The target was the bacterial sulfur reduction protein DsrE.

Target sequence: MKLGIILQSNNPEHIWNALRLAITSLKAEHFVTIFLMNEGVEVDTIDDTEDFDISKKLEKYKQLDGKIFACGTCLKVRGKAKVESCPTSSMEELLKMIEESDKVLVFS

Starting antibody Fv, numbered sequentially along each chain: VH: EVQLVQSGAEVKKPGESLKISCKGSGYTFTEYYIGWVRQMPGKGLEWMGMIFPYKSVTYYSEKFKVQVTISADKSISTAYLQWSSLKASDTAMYYCARPDDDTKEYKSYWGQGTLVTVSS VL: DIVMTQTPLSLSVTPGQPASISCRSSQSLTSDKGYAFLHWYLQKPGQSPQLLIYEGSNRASGVPDRFSGSGSGTDFTLKISRVEAEDVGVYYCMQEDKWRYTFGQGTKVEIK

Structure prediction before any mutation:
Amino acid sequence: MKLGIILQSNNPEHIWNALRLAITSLKAEHFVTIFLMNEGVEVDTIDDTEDFDISKKLEKYKQLDGKIFACGTCLKVRGKAKVESCPTSSMEELLKMIEESDKVLVFS
Amino acid sequence: EVQLVQSGAEVKKPGESLKISCKGSGYTFTEYYIGWVRQMPGKGLEWMGMIFPYKSVTYYSEKFKVQVTISADKSISTAYLQWSSLKASDTAMYYCARPDDDTKEYKSYWGQGTLVTVSS
Amino acid sequence: DIVMTQTPLSLSVTPGQPASISCRSSQSLTSDKGYAFLHWYLQKPGQSPQLLIYEGSNRASGVPDRFSGSGSGTDFTLKISRVEAEDVGVYYCMQEDKWRYTFGQGTKVEIK
Repeated sequence: MKLGIILQSNNPEHIWNALRLAITSLKAEHFVTIFLMNEGVEVDTIDDTEDFDISKKLEKYKQLDGKIFACGTCLKVRGKAKVESCPTSSMEELLKMIEESDKVLVFS
Repeated sequence: EVQLVQSGAEVKKPGESLKISCKGSGYTFTEYYIGWVRQMPGKGLEWMGMIFPYKSVTYYSEKFKVQVTISADKSISTAYLQWSSLKASDTAMYYCARPDDDTKEYKSYWGQGTLVTVSS
Repeated sequence: DIVMTQTPLSLSVTPGQPASISCRSSQSLTSDKGYAFLHWYLQKPGQSPQLLIYEGSNRASGVPDRFSGSGSGTDFTLKISRVEAEDVGVYYCMQEDKWRYTFGQGTKVEIK
């Protein structure tokens, strides 16, 4: 199955659970694409906490060949050049992800 | 508490089949890899492969890919290591392990081992 | 498969003296952010392996602070600052790469 995840939140628990589901899906031989938009483009700046190990989960997701893209306009609005180790992308690429996915989930 | 409990020691002859088990408890069995490790007498540890029980997705090291079958029965939280035709060179201690953890601190759990002796 | 090479394969140590074990991988085990997918295990005589160091440098719960791990890329080291009798056994490095794990050959540590 192809799973698309739109991650719009900078809330640590929202990000943590999105990554947990993404990692579990990859372990089950699904394809996963995460598209970061809105506050979600801040994912690489959020410090780990006692309860939410976001950096570790993100590195694990990438180690498992998870795909992740960032909204270019959302980065510009925030004065942020890029998301670390994440290709900058567009609304056309988001639409393509939606068209190609079997299921799309939004975390916001 | 997380526990992995393996089936008992086996004495077999070359050419016989064998299926040994590893029962997991104290956690959600379907959410973690369970792997198998071989240790030949006087030798080091060798990773054989693993299974993600949720959908029985298996991964094998190239050395063991055609030699063994790894499976699971999630209804009884049990993983299996299976040979269709044992060789004397299969004489070893076999461990099951859950090396991956979803928590901040990496944790690793091992079964007690199953000694398999294959002799004519 | 990734090849893991340990040196030395055997170590005889006077109690109270330091010990150092090296592990080299055929590929980098370090992520872009510096996380290491490399762990150290100790197998005491007659026991199952037990986790000692995870992710290159973090001590597992209950592991004494005389054990330390370091390294990055393809080169990793386990150090025991003062070897004690209970530290006898075989030490293994293990890499984790996606869906595949590989052990080093093991380093047997003995007290002389």

Every structure and binding outcome here was computed rather than measured.

## Step 1: Heavy Lys104 to Pro

After heavy Lys104 in CDR-H3 was changed to Pro, the antibody was predicted to bind about as before. Like the lysine, proline rested against target Asp53 and made a backbone hydrogen bond to target Lys56, suggesting that the long, charged side chain was dispensable. Heavy Asp102 also gained a salt bridge to target Arg20, without evident benefit. The starting sequence remained the working design.

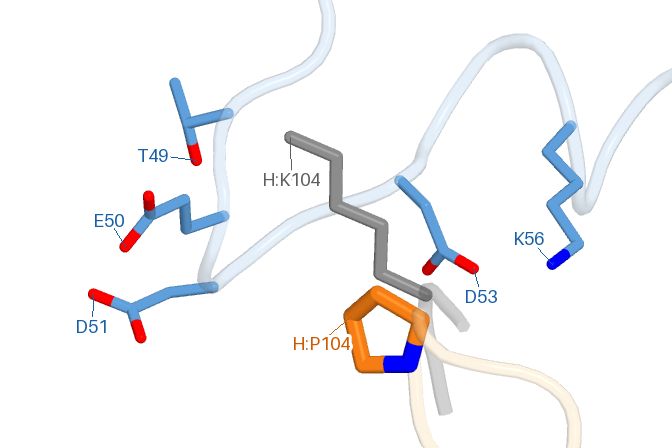
Heavy Lys104 to Pro near target Asp53 and Lys56, with the old side chain gray, the new one orange and target residues blue. Here and below, any dashes link polar atoms that lie close in one sampled model; the discussion ignores those that don't recur across predictions.

## Step 2: Heavy Tyr106 to Pro

With heavy Tyr106 to Pro, also in CDR-H3, the predicted interaction lost strength against the working design. Tyrosine had only grazed target Lys56, and the variant could not be placed reliably. So faint a contact hardly explained the loss, though proline may have distorted the loop. Tyrosine stayed.

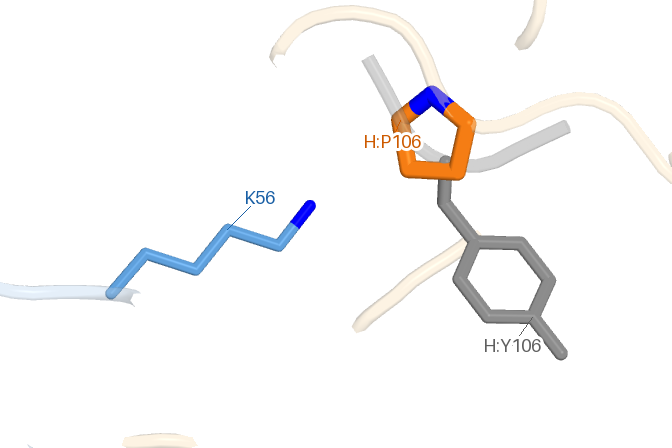
Heavy Tyr106 to Pro beside target Lys56.

## Step 3: Light Phe37 to Leu

Light Phe37 to Leu, in CDR-L1, was expected to make an inferior binder. The ring had leaned on target Gln63, while the leucine variant gave no trustworthy complex. A smaller, branched side chain may have covered this helix surface less well. The mutation was dropped.

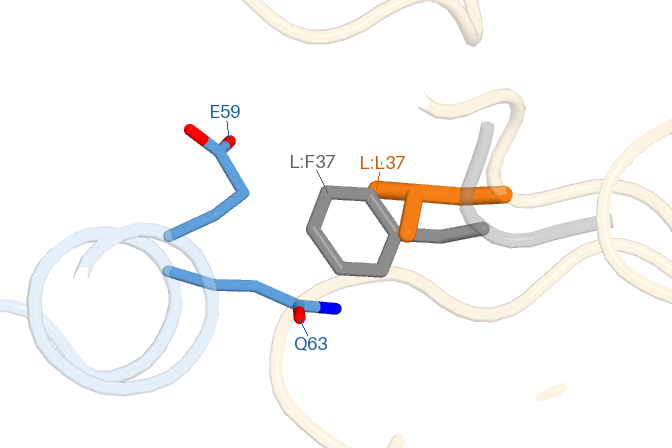
Light Phe37 to Leu with target Glu59 and Gln63.

## Step 4: Light Lys33 to His

Once light Lys33 in CDR-L1 became His, predicted affinity was lower. Lysine had lain against target Glu59 and Glu84, an acidic pair that probably suited it better than a shorter, mostly neutral histidine. The variant's own contacts were uncertain, and lysine was retained.

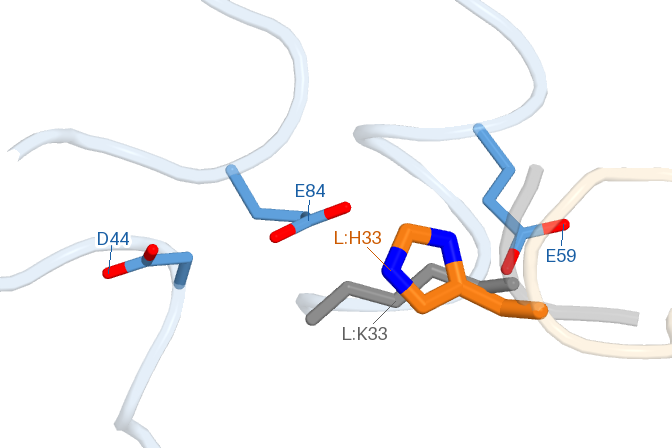
Light Lys33 to His among target Asp44, Glu59 and Glu84.

## Step 5: Heavy Asp100 to Thr

The antibody bearing heavy Asp100 to Thr was predicted to stick far worse than the working design. This CDR-H3 aspartate had formed a salt bridge with target Lys27, which neutral threonine could not replace. With no dependable model of the variant, lost charge and an altered loop were both plausible causes. Aspartate stayed.

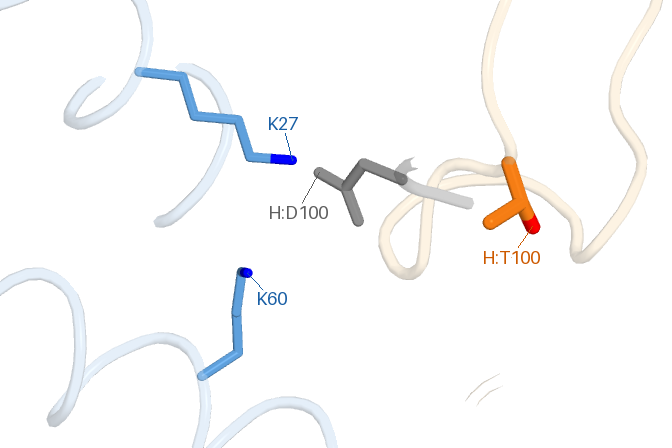
Heavy Asp100 to Thr near target Lys27 and Lys60.

## Step 6: Heavy Phe52 to Pro

After heavy Phe52 to Pro, the antibody was predicted to bind more loosely. The CDR-H2 ring had covered target Thr24, Lys27 and Ala28 at the end of a helix. Proline's smaller surface or constrained backbone may have spoiled that fit, although no clear binding arrangement emerged to confirm it. Phenylalanine was kept.

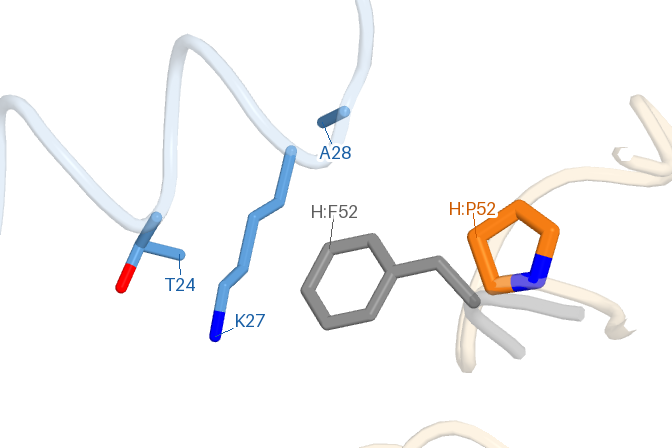
Heavy Phe52 to Pro with target Thr24, Lys27 and Ala28.

## Step 7: Heavy Tyr59 to Arg

With heavy Tyr59 to Arg in CDR-H2, the modelled interaction gained strength. Tyrosine had hydrogen-bonded to the backbone of target Lys27, whereas arginine merely brushed target Leu26, Lys27 and Glu29. Elsewhere, light Asp32 gained a backbone hydrogen bond to target Glu59 but came close to its negative charge. These mixed changes did not clearly explain the gain. Arginine joined the working design.

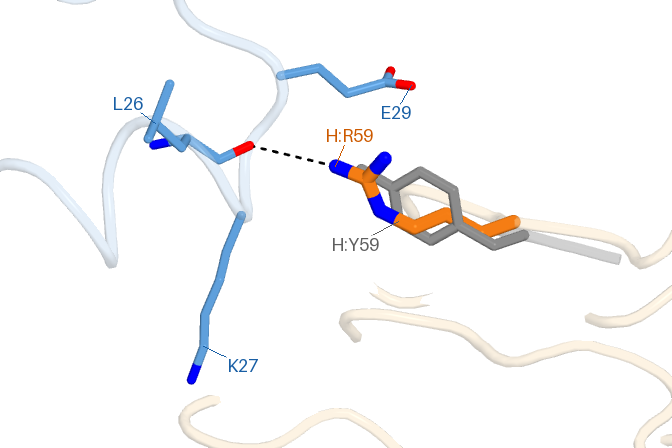
Heavy Tyr59 to Arg beside target Leu26, Lys27 and Glu29.

## Step 8: Heavy Val57 to Tyr

Heavy Val57 to Tyr was expected to leave the binder far inferior to the working design. The compact CDR-H2 valine had nestled against target Ala28 and Glu29, where helix gave way to loop. Tyrosine may have been too bulky there, though its position could not be established. Valine remained.

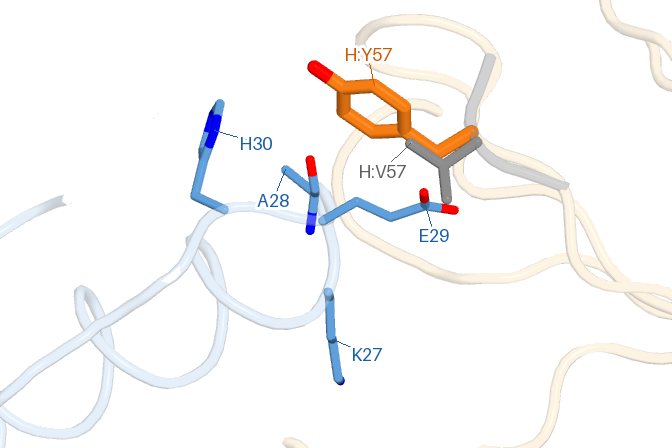
Heavy Val57 to Tyr near target Lys27, Ala28, Glu29 and His30.

## Step 9: Light Phe37 to Trp

Once light Phe37 became Trp, computed affinity was higher. Phenylalanine had touched target Gln63, and the larger ring reached target Glu59 and Lys60 as well. Together with the leucine result, this suggested that the helix favored a broad aromatic face, able to lie along the carbon stems of its polar side chains. Tryptophan was carried forward.

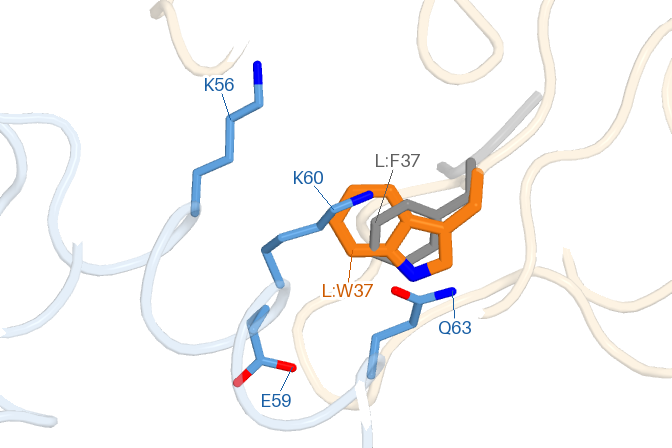
Light Phe37 to Trp with target Glu59, Lys60 and Gln63.

## Step 10: Light Ser31 to Asp

The antibody bearing light Ser31 to Asp was expected to hold the target less well. In CDR-L1, serine had hydrogen-bonded to target Glu59. Aspartate still touched that glutamate but replaced the bond with a probable repulsion between acids, and light Asp32 lost its backbone bond to the same residue. Serine stayed.

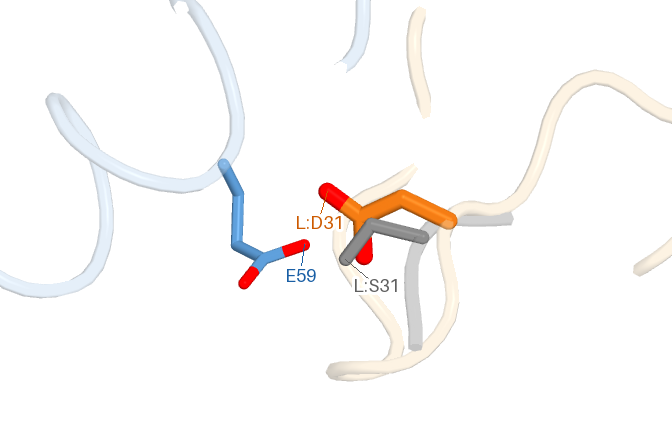
Light Ser31 to Asp beside target Glu59.

## Step 11: Light Tyr35 to Lys

After light Tyr35 to Lys, predicted binding was looser. This CDR-L1 tyrosine had spanned target Ser55, Lys56 and Glu59 and hydrogen-bonded to the serine. Lysine packed only against the glutamate and brought a positive charge near target Lys56. Light Ser31, Asp32 and Asp97 lost contacts too. Reduced packing and repulsion probably both contributed, and the mutation was set aside.

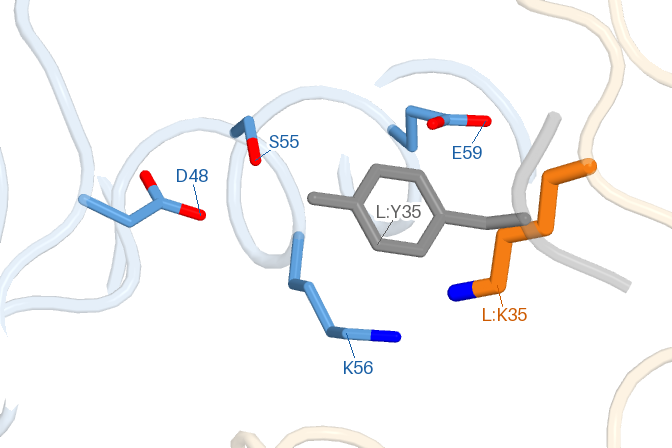
Light Tyr35 to Lys among target Asp48, Ser55, Lys56 and Glu59.

## Step 12: Light Asp97 to Tyr

With light Asp97 to Tyr in CDR-L3, the predicted interaction grew stronger. A hydrogen bond to target Gln63 gave way to packing against it. Neighboring light Lys98 gained packing and a backbone hydrogen bond with that glutamine while losing its packing against target Asp65, and heavy Asp102 formed a salt bridge with target Arg20. Since that bridge had brought no evident benefit in step 1, a closer fit around the glutamine seemed the likelier explanation. Tyrosine entered the working design.

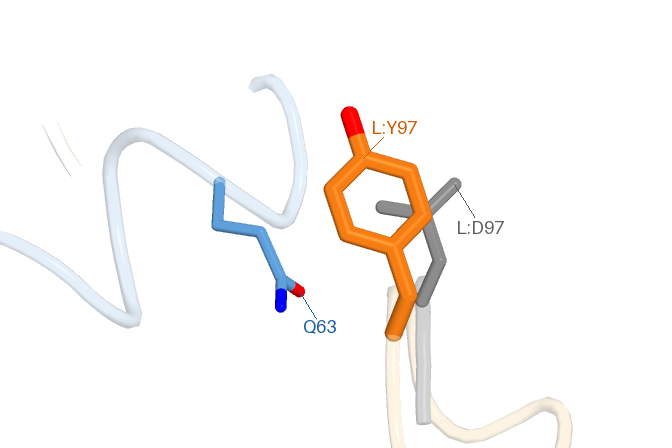
Light Asp97 to Tyr beside target Gln63.

## Step 13: Light Trp99 to Ala

Light Trp99 to Ala was predicted to make a poorer binder. The CDR-L3 tryptophan had bridged two target helices, touching Ile23, Leu26 and Lys27 on one and Lys60 and Leu64 on the other. Alanine only skimmed target Gln63 and Leu64. Other contacts shifted, but apparently could not make up for the lost hydrophobic packing. Tryptophan stayed.

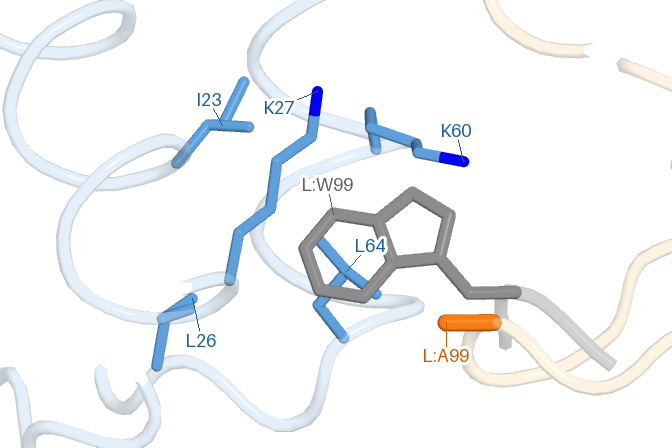
Light Trp99 to Ala with target Ile23, Leu26, Lys27, Lys60 and Leu64.

## Step 14: Heavy Arg59 to Gln

Once heavy Arg59 became Gln, predicted affinity was essentially unchanged. Arginine's glancing contacts with target Leu26, Lys27 and Glu29 gave way to no consistent contact. Light Tyr35 gained a hydrogen bond to target Asp48, while heavy Asp100 lost its salt bridge to target Lys27 and light Trp99 its packing against target Leu26. The gain in step 7 may therefore have owed more to removing tyrosine than to adding charge. The working design kept arginine.

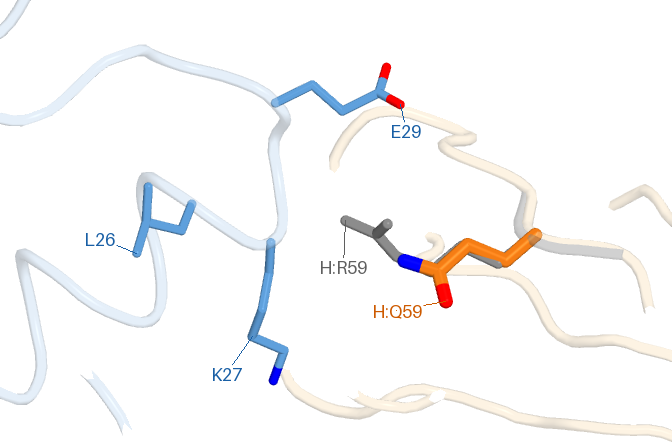
Heavy Arg59 to Gln near target Leu26, Lys27 and Glu29.

## Step 15: Heavy Lys55 to Asn

The antibody bearing heavy Lys55 to Asn in CDR-H2 was predicted to stick better than the working design. Asparagine preserved lysine's packing against target Ala28 and added a hydrogen bond to its backbone, while heavy Tyr33 gained one to the backbone of target Lys27. These bonds at the helix end may have outweighed the loss of heavy Val57's packing against target Ala28 and of heavy Asp100's salt bridge. The mutation was kept.

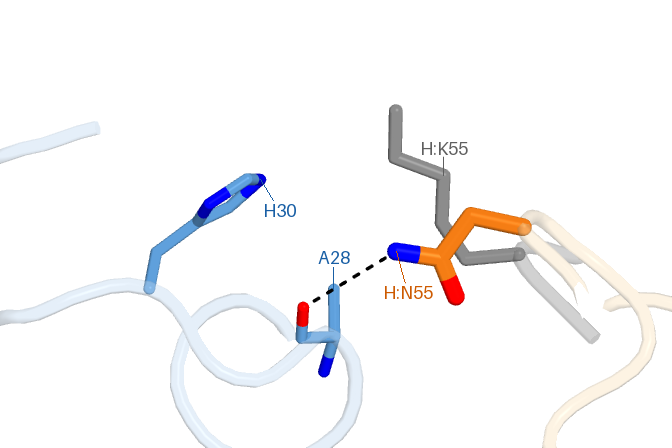
Heavy Lys55 to Asn beside target Ala28 and His30.

## The resulting design

The best design combined heavy Tyr59 to Arg, heavy Lys55 to Asn, light Phe37 to Trp and light Asp97 to Tyr. Its interface was modelled with confidence, and it was predicted to bind far better than the start.

Final sequence: VH: EVQLVQSGAEVKKPGESLKISCKGSGYTFTEYYIGWVRQMPGKGLEWMGMIFPYNSVTRYSEKFKVQVTISADKSISTAYLQWSSLKASDTAMYYCARPDDDTKEYKSYWGQGTLVTVSS VL: DIVMTQTPLSLSVTPGQPASISCRSSQSLTSDKGYAWLHWYLQKPGQSPQLLIYEGSNRASGVPDRFSGSGSGTDFTLKISRVEAEDVGVYYCMQEYKWRYTFGQGTKVEIK

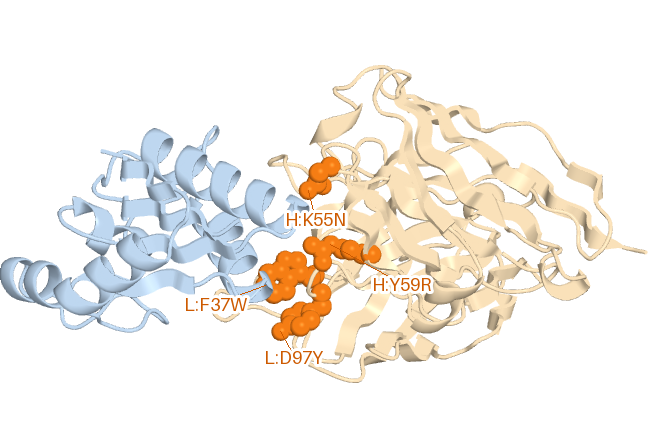
The final complex, with the target pale blue, the antibody pale orange and side chains that differ from the start as orange spheres.

## What DsrE wanted from a binder

On the light chain, the predictions favored large aromatics along the target helix from Ser55 to Leu64. Light Tyr35, Trp37 and Tyr97 covered its surface, and light Trp99 reached across to the neighboring helix. Beside target Glu59, the predictions preferred a small, neutral side chain at light 31 and lysine at light 33, which ended up paired with target Glu84.

On the heavy chain, they favored a close fit around target Lys27 to Glu29, with an aromatic at heavy 52, a short amide at 55, a compact side chain at 57, and arginine or glutamine over tyrosine at 59. Aspartate was strongly preferred to threonine at heavy 100, even though heavy Asp101 held the salt bridge to target Lys27 in the final model.

The predictions argued against shrinking the closely packed aromatics, adding bulk at heavy 57, or introducing an acid beside target Glu59 or a base beside target Lys56. Proline was disfavored at heavy 52 and 106, but tolerated at heavy 104, where the existing contacts survived.